Designing a nanobody against cell division protein FtsH

The target is cell division protein FtsH from Planctomycetota: MNTPERSQEICTAYHEAGHAVIALVFERPVQKVSILPDQRRLGHCELRKGVSRASQDRLEADILILLAGVVAEAIHSGTYNWTGAAMDLQSVRRLAVMRSGQGQADKLTRRLLAKTEHLLQQTRNWNAVEQIAAELIAKKSLSGRAARHYFEQMAK

The starting nanobody, numbered sequentially rather than by an antibody scheme: DVQLVESGGGLVNPGGSLRLSCAASGRTLSTDDMGWFRQAPGKEREFVVAINSAGDTLDAVSLEGRFTISRDNAKNTVYLQINSLRPEDTAVYYCASQEPGIRGLLLLLGAADYWGQGTLVTVSS

The two are predicted to dock like this:
């Protein structure tokens, strides 16, 4: 039914919607969400700078946001694209070592992966992911205001 | 009781090739995400290559495509093909297994539920 290009587009939409929803859960303003390819990646979610409340909470939130893309994709499709996740996962490893030290990074990443999955599976958050993904499939990109609008509508 | 047993290590000349095997008991590997890691003397264990249950593979870019993972589900075995061996490839090579799905991402983050004991590959200088 779906072409390979359409299937990739759907997966990218869930990936970027996952980033956006978890960023909004942690009150990180989202600048833009797009599934339009650029020179180095299939899509992206840009965040506004300078809104973290505490540095340790910021590192943990950053890890959750980074994991949210591939986790949302996996929840939707039952599988995940390792190549599409590689850059995010490199960043997660770096931040986990920074947050907890080399010896505890495995434990931290196990805990935060579980937390990311839990957050995305909450009904209000998953409804927001599905709405944002649908809009990305239709329109290819969204402003941060639009993404927040859909998120806030599902949060009630 | 889950065991992963690597074999096939040994001494090899530069430019040579080697195939390592990882046989499992106590668990069927066909649905697991599987990976190979290595640890050179005095260095941290590093990711080499992995394969998920869907057959997607990912290798470390720094290894320039010289390392290939494959799976034989009938033998409950995973292989690592190493080509164009260099002295810097000298390391203990570890097989790792992780439950599939979202937890399989832990493998790409350098963690796994099960690890083998390792097999030593020495590339002569």
């Amino acid at each position: 039914m779906n072409t390979p290009e359409r299937s990739q587009e759907i997966c990218t939409a869930y990936h970027e919607a996952g980033h956006a929803v978890i960023a909004l859960v942690f009150e990180r303003p989202v600048q833009k969400v797009s599934i339009l390819p650029d020179q180095r990646r299939l899509g992206h979610c840009e965040l506004r700078k300078g809104v973290s409340r505490a540095s340790q909470d910021r590192l943990e939130a950053d890890i959750l946001i980074l994991l949210a893309g591939v986790v949302a994709e996996a929840i939707h499709s039952g599988t995940y694209n390792w190549t599409g996740a590689a850059m995010d996962l490199q960043s997660v490893r770096r931040l986990a070592v920074m947050r907890s030290g080399q010896g505890q990074a495995d434990k931290l990443t196990r805990r935060l992966l579980a937390k990311t999955e839990h957050l995305l599976q909450q009904t209000r958050n998953w409804n927001a992911v599905e709405q944002i993904a649908a809009e990305l499939i239709a329109k290819k990109s969204l402003s941060g205001r639009a993404a927040r609008h859909y998120f806030e509508q599902m949060a009630k | 009781d889950v065991q992963l047993v690597e074999s096939g290590g040994g001494l090899v000349n530069p430019g040579g090739s080697l195939r390592l095997s990882c046989a499992a008991s106590g668990r069927t590997l066909s649905t697991d995400d599987m990976g190979w890691f290595r640890q050179a003397p005095g260095k941290e264990r590093e990711f080499v290559v992995a394969i998920n249950s869907a057959g997607d593979t990912l290798d470390a870019v720094s290894l320039e495509g010289r390392f290939t993972i494959s799976r034989d589900n009938a033998k409950n075995t995973v292989y690592l093909q190493i080509n164009s061996l260099r002295p810097e490839d000298t390391a203990v090579y570890y097989c790792a297994s992780q439950e599939p799905g979202i937890r399989g991402l832990l493998l790409l983050l350098g963690a796994a539920d099960y690890w083998g004991q390792g097999t030593l590959v020495t590339v002569s200088s």

All the structures and binding outcomes here are computed predictions, not measurements.

1. L105K, computed against the template (the best design so far, here the starting nanobody), is strongly negative for binding. The binder's L105, in CDR3, rests against the target's V70, Y80 and L113. With lysine there, the complex cannot be modelled reliably, so the new contacts are unknown. The likely problem is that a charged amino group is costly to bury among nonpolar and aromatic side chains. Leucine stays.

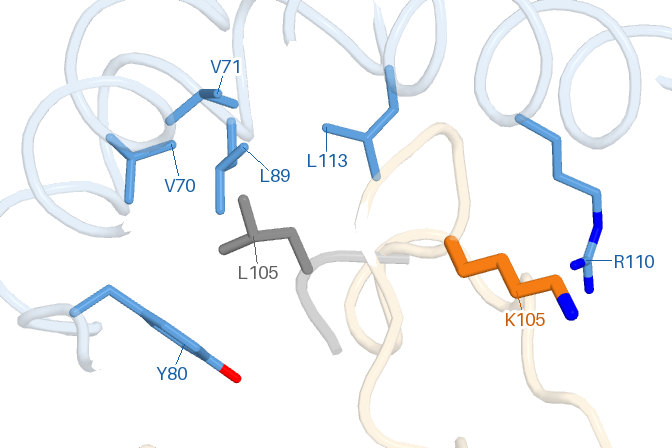
L105K laid onto the template's pose near the target's V70, Y80 and L113, with the old side chain in gray, the new one in orange and target residues in blue. Dashes in these pictures mark polar contacts in a single prediction; only those that persist from model to model count as bonds in the text.

2. If A111W is tested, it should come out behind the template. The binder's A111, in CDR3, touches the target's D106, and tryptophan extends that contact to A105 and T109. Elsewhere, though, the binder's L105 loses the target's L113, its L109 loses V92, and its R103 comes close to the like-charged target R110. The bulky ring seems to gain its own contacts at the expense of the loop's overall fit, so alanine is kept.

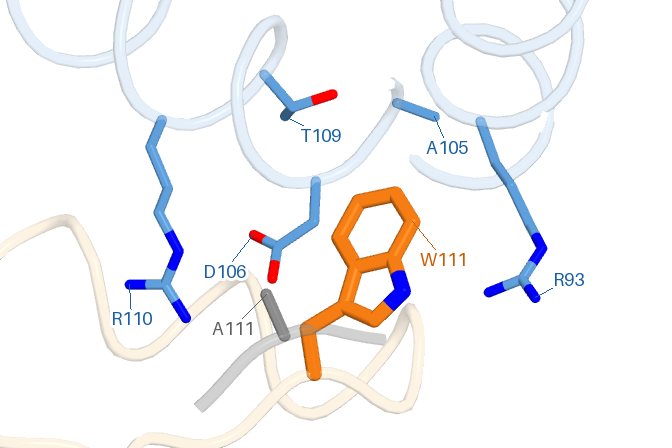
A111W with the target's A105, D106, T109 and R110.

3. For G104T, predicted binding deteriorates relative to the template. The binder's G104, in CDR3, only grazes the target's Y80, whereas threonine sits against it. The binder's I102 also gains a backbone hydrogen bond to that tyrosine, but lets go of the target's A74 and L113. Glycine allows backbone shapes that a beta-branched residue resists, and the loop may need that freedom to seat its hydrophobic side chains. The mutation is dropped.

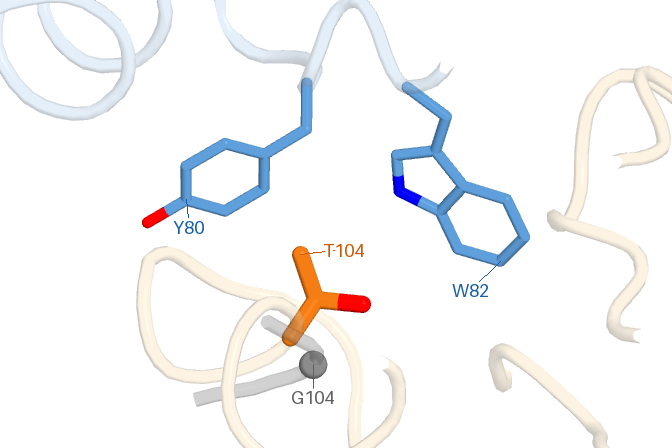
G104T with the target's Y80 and W82.

4. L58I seems not to matter for predicted binding. The binder's L58, in CDR2, leans on the target's W82, and isoleucine does the same. Both are nonpolar and of the same size, and this contact apparently tolerates the difference in branching. With nothing gained, the template keeps leucine.

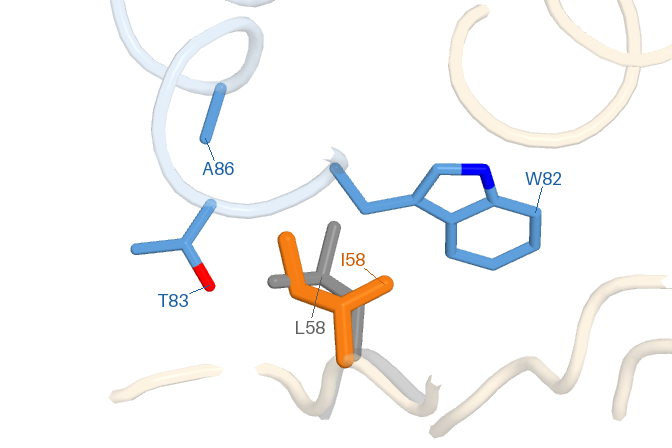
L58I with the target's W82, T83 and A86.

5. With N52V, the predicted affinity of the binder for the target falls sharply. The binder's N52, also in CDR2, lies against the target's W82, and the valine design yields no dependable model of the complex. A nonpolar residue might look like a good partner for tryptophan, but valine branches close to the backbone and has no amide for hydrogen bonding. Either difference could be responsible. Asparagine is retained.

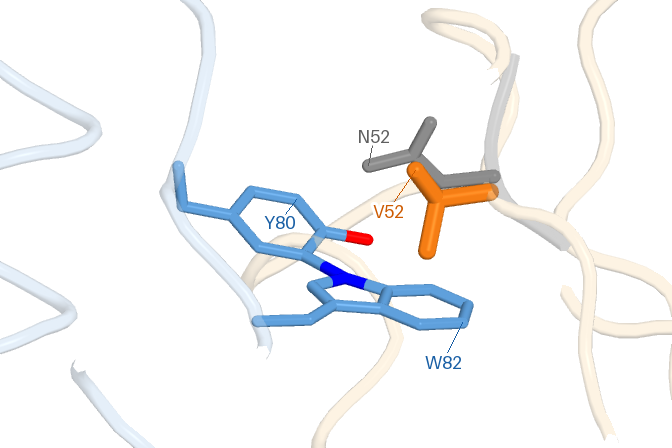
N52V laid onto the template's pose beside the target's Y80 and W82.

6. In this model, D33K appears to leave the binder much worse at binding the target. The binder's D33, in CDR1, hydrogen-bonds to the target's Y80 and touches W82. Lysine reaches both rings but loses the hydrogen bond, which suggests that a short acceptor matters more here than contact alone. The binder's A111 gains a backbone hydrogen bond to the target's R110, but its R103 moves near that same positive charge and its I102 loses the target's L113. Aspartate stays.

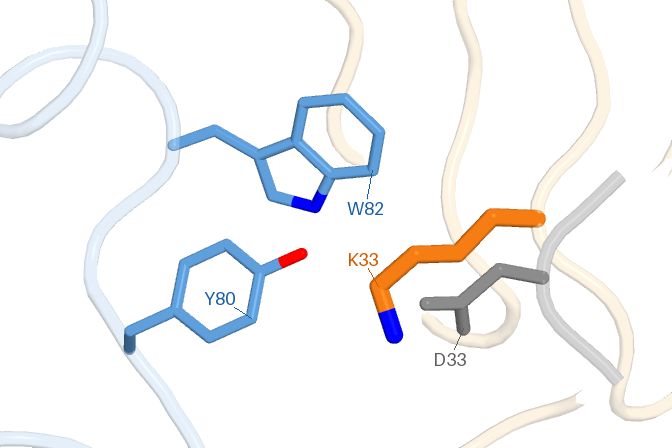
D33K with the target's Y80 and W82.

7. L106Q, computed against the template, is strongly negative for binding. The binder's L106, in CDR3, lies against the target's R110 and L113, while glutamine holds no lasting contact. The binder's I102 picks up the target's I75 but loses L113, its D33 loses W82, and its L109 loses a backbone hydrogen bond to R93. Arginine has a hydrocarbon stem, so R110 and L113 together probably offer a greasy surface that suits leucine better than an amide. The template is unchanged.

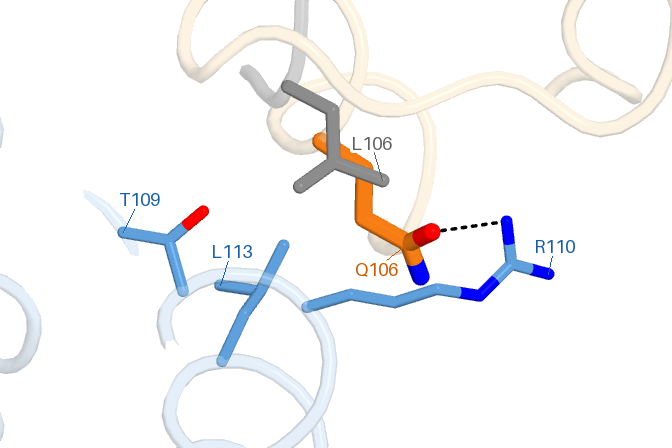
L106Q with the target's T109, R110 and L113.

8. If A112D is tested, it should come out far behind the template. The binder's A112, in CDR3, hydrogen-bonds through its backbone to the target's R110. An acid near an arginine sounds attractive, yet the aspartate design cannot be placed on the target with any certainty. A backbone contact says little about where the side chain points, and the new charge may be poorly accommodated next to the binder's own D113. The cause remains open, and alanine is kept.

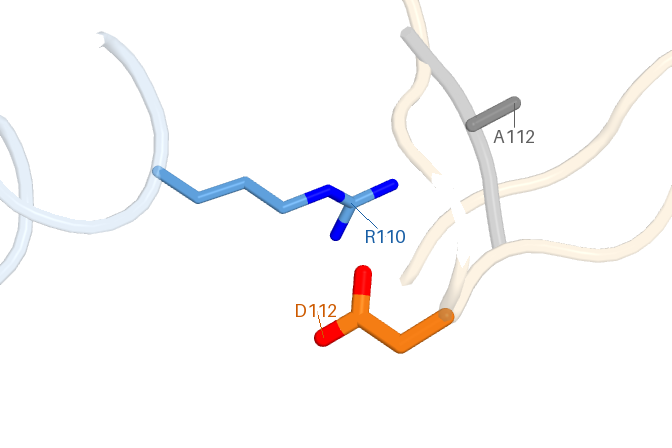
A112D laid onto the template's pose near the target's R110.

9. For I102T, predicted binding deteriorates relative to the template. The binder's I102, in CDR3, fits against the target's A74, L113 and E117, and threonine keeps none of these contacts consistently. New contacts from the binder's R103 to the target's E117, and from its L105 to L89, do not make up for that. Threonine shares isoleucine's branching but is smaller and more polar, so it probably covers this helical surface too poorly. Isoleucine stays.

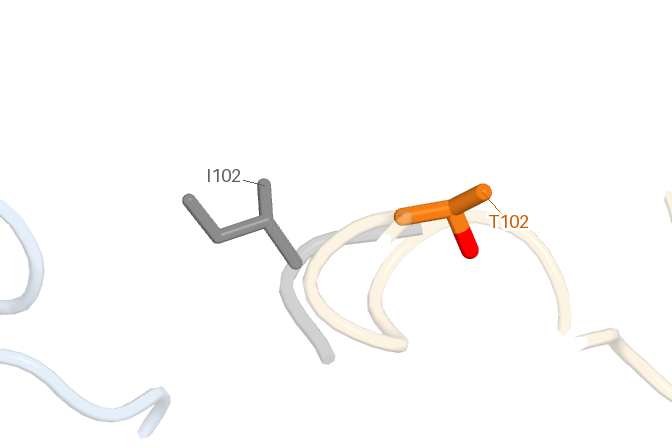
I102T, with the old binder laid onto the new pose and no target residue close enough to be drawn.

10. L109F seems to help predicted binding. The binder's L109, in CDR3, sits against the target's L89, V92 and T109 and makes a backbone hydrogen bond to R93. Phenylalanine keeps L89 and T109, and the backbone bond switches to the target's R110. Over in CDR2, the binder's N52 and D56 gain hydrogen bonds to the backbone of the target's Y80 and W82, respectively. There are losses too: the binder's I102 leaves the target's L113, its L108 leaves L89, and its A111 leaves D106. The larger ring plausibly fills this hydrophobic site better and settles the nanobody slightly differently, so the benefit may be partly indirect. This design becomes the template.

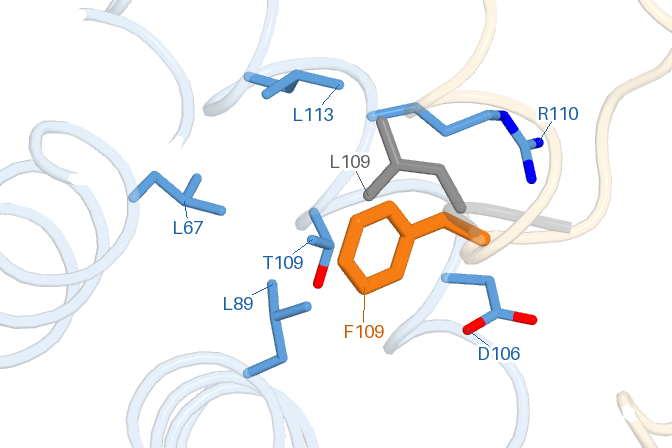
L109F, with the old binder laid onto the new pose, among the target's L67, L89, T109, R110 and L113.

11. With L108Y, the predicted affinity rises above that of the L109F template. The binder's L108, in CDR3, now touches only the target's W82. Tyrosine keeps that contact, reaches L89 and R93, and hydrogen-bonds to R93 through both side chain and backbone. An aromatic ring with a polar tip seems well matched to a site that is hydrophobic on one side and charged on the other. The binder's D33 shifts its packing from the target's W82 to Y80, its N52 gains contact with Y80, and its L105 gains W82. The template now carries L109F+L108Y.

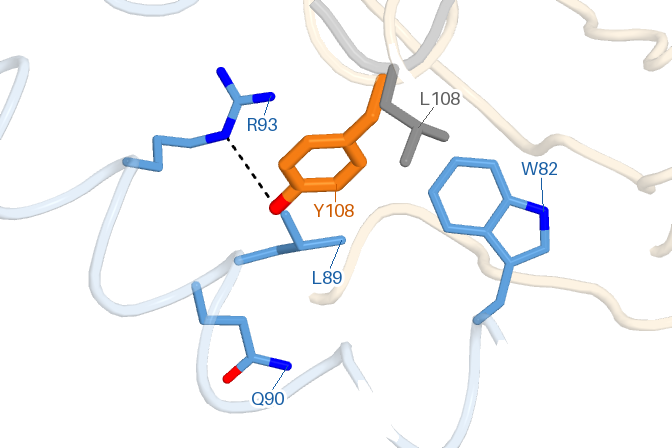
L108Y with the target's W82, L89, Q90 and R93.

12. In this model, I51F appears to leave the binder worse at binding the target. The binder's residue 51, in CDR2, only brushes the target's W82, whether it is isoleucine or phenylalanine. The losses are elsewhere: the binder's D33 no longer lies against the target's Y80, and its D56 loses both N81 and a hydrogen bond to the T83 backbone. Position 51 usually faces into a nanobody's core, so a bigger residue may displace the loops it supports. Isoleucine is retained.

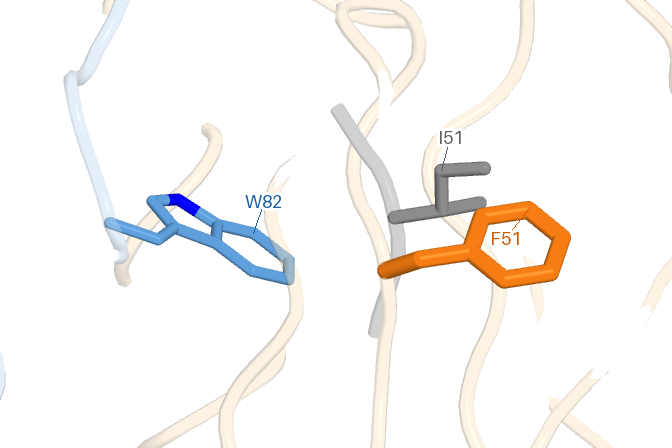
I51F with the target's W82.

13. G104T, computed this time against the L109F+L108Y template, is strongly negative for binding. Glycine and threonine alike make only glancing contact with the target's Y80 and W82. The binder's I102 again gains a backbone hydrogen bond to Y80, while its D33 gains the target's W82 and its L105 gains L89. However, the binder's D33 and N52 both lose their packing against the target's Y80, and the D33 hydrogen bond goes too. In both backgrounds, then, a side chain here seems to disturb better contacts nearby. Glycine stays.

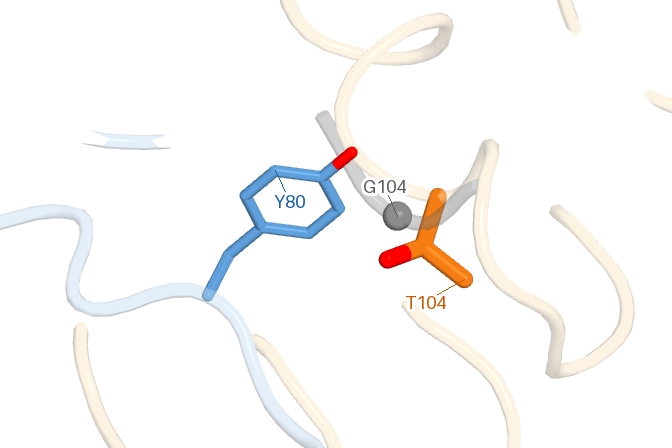
G104T with the target's Y80.

14. If I102M is tested, it should come out behind the template. The binder's I102 rests against the target's A74 and E117, whereas methionine only skims Y80 and E117. The binder's D56 also loses the target's N81, and its L106 loses L113. Taken with I102T, this suggests that neither branching nor hydrophobicity is enough alone, and that the site prefers isoleucine's combination of the two. The mutation is not kept.

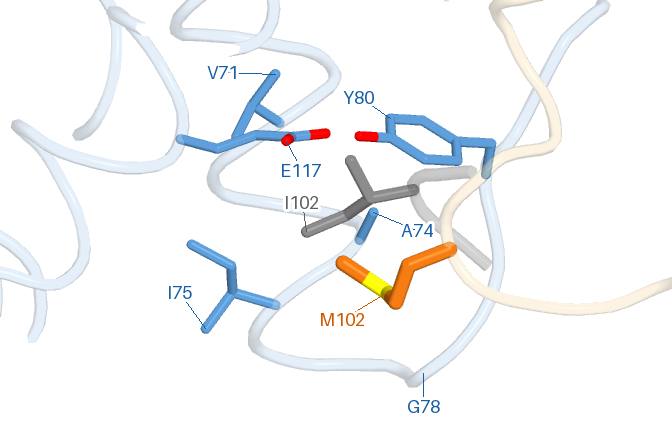
I102M with the target's A74, Y80 and E117.

15. For A54G, predicted binding persists essentially unchanged relative to the template. The binder's A54, in CDR2, is only just within reach of the target's T79, and glycine makes no regular contact at all. A methyl group at the rim of the interface apparently contributes little. The template keeps alanine.

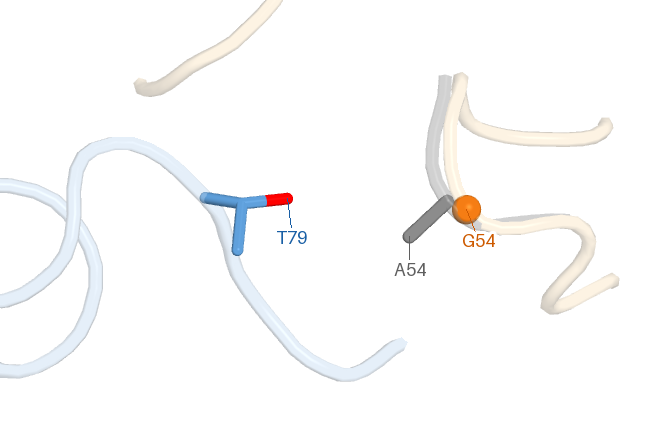
A54G with the target's T79.

16. L58D seems to hurt predicted binding badly. In this template the binder's L58 covers the target's W82 and A86, and with aspartate no trustworthy complex emerges. Since isoleucine is tolerated in the starting design, the position probably needs nonpolar bulk more than one exact shape. A short carboxylate would give up that surface and be costly to shield from water. Leucine stays.

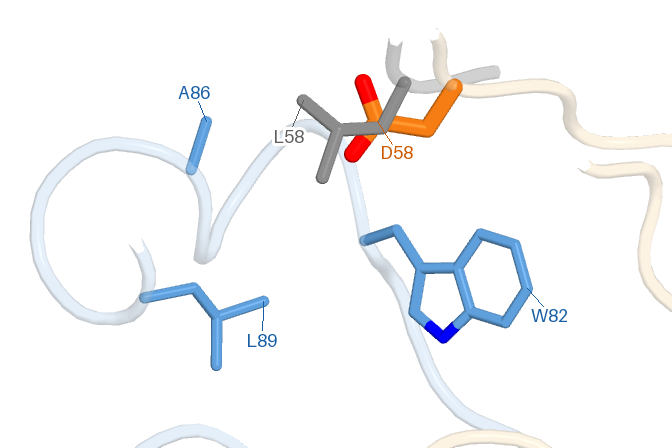
L58D laid onto the template's pose near the target's W82, A86 and L89.

17. With Y108R, the predicted affinity falls steeply. Arginine still touches the target's W82 but gives up the tyrosine's contact with L89 and all its interactions with R93. The only gain is a contact between the binder's I102 and the target's V71. Like leucine, arginine fails to engage R93, and it probably also suffers from bringing a positive charge toward that residue. Tyrosine is kept.

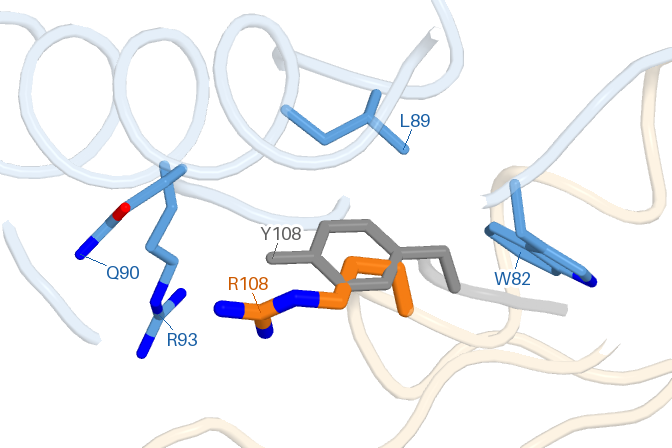
Y108R with the target's W82, L89, Q90 and R93.

The best design overall is L109F+L108Y, which is predicted to bind far better than the starting nanobody and has a confidently modelled interface: DVQLVESGGGLVNPGGSLRLSCAASGRTLSTDDMGWFRQAPGKEREFVVAINSAGDTLDAVSLEGRFTISRDNAKNTVYLQINSLRPEDTAVYYCASQEPGIRGLLLYFGAADYWGQGTLVTVSS

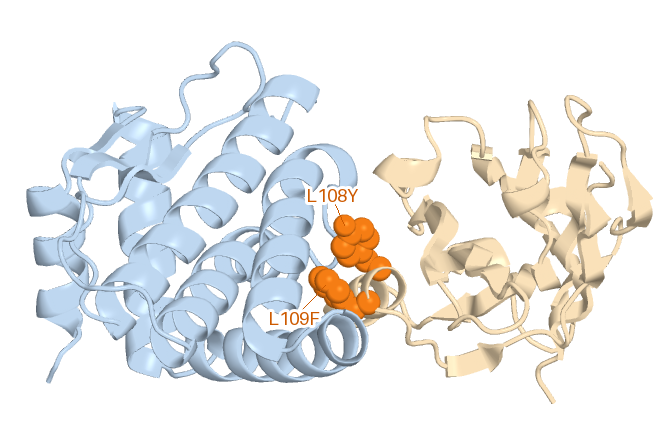
The whole final complex, with the target in pale blue, the binder in pale orange and the side chains changed by L109F+L108Y as orange spheres.

What the predictions favor against this target is a largely hydrophobic CDR3 laid across its helices. The binder's position 109 does best with phenylalanine, which in the final model meets the target's L67, L89, V92 and T109. Position 108 does best with tyrosine, spanning the target's W82 and L89 and hydrogen-bonding to R93. The binder's L105 and L106 cover the surface formed by the target's V70, Y80, W82, R110 and L113, and position 102 prefers isoleucine against the target's A74 and E117. The binder's R103 forms a salt bridge to the target's E117, though no mutation tests it.

Around the target's Y80 and W82, the predictions favor short polar side chains at the binder's D33 and N52, both hydrogen-bonding to Y80, and an aliphatic residue at 58 against W82. The binder's D56, also untested, adds hydrogen bonds to the target's W82 and T83, while position 54 tolerates alanine or glycine.

The models argue against charged or polar replacements at the binder's 58, 102, 105 and 106, positive charge at 33 or 108, valine at 52, methionine at 102 and aspartate at 112. They also disfavor added bulk at the binder's I51, G104 and A111. A larger side chain is predicted to pay off only where the target appears to have room for it, as at binder positions 108 and 109.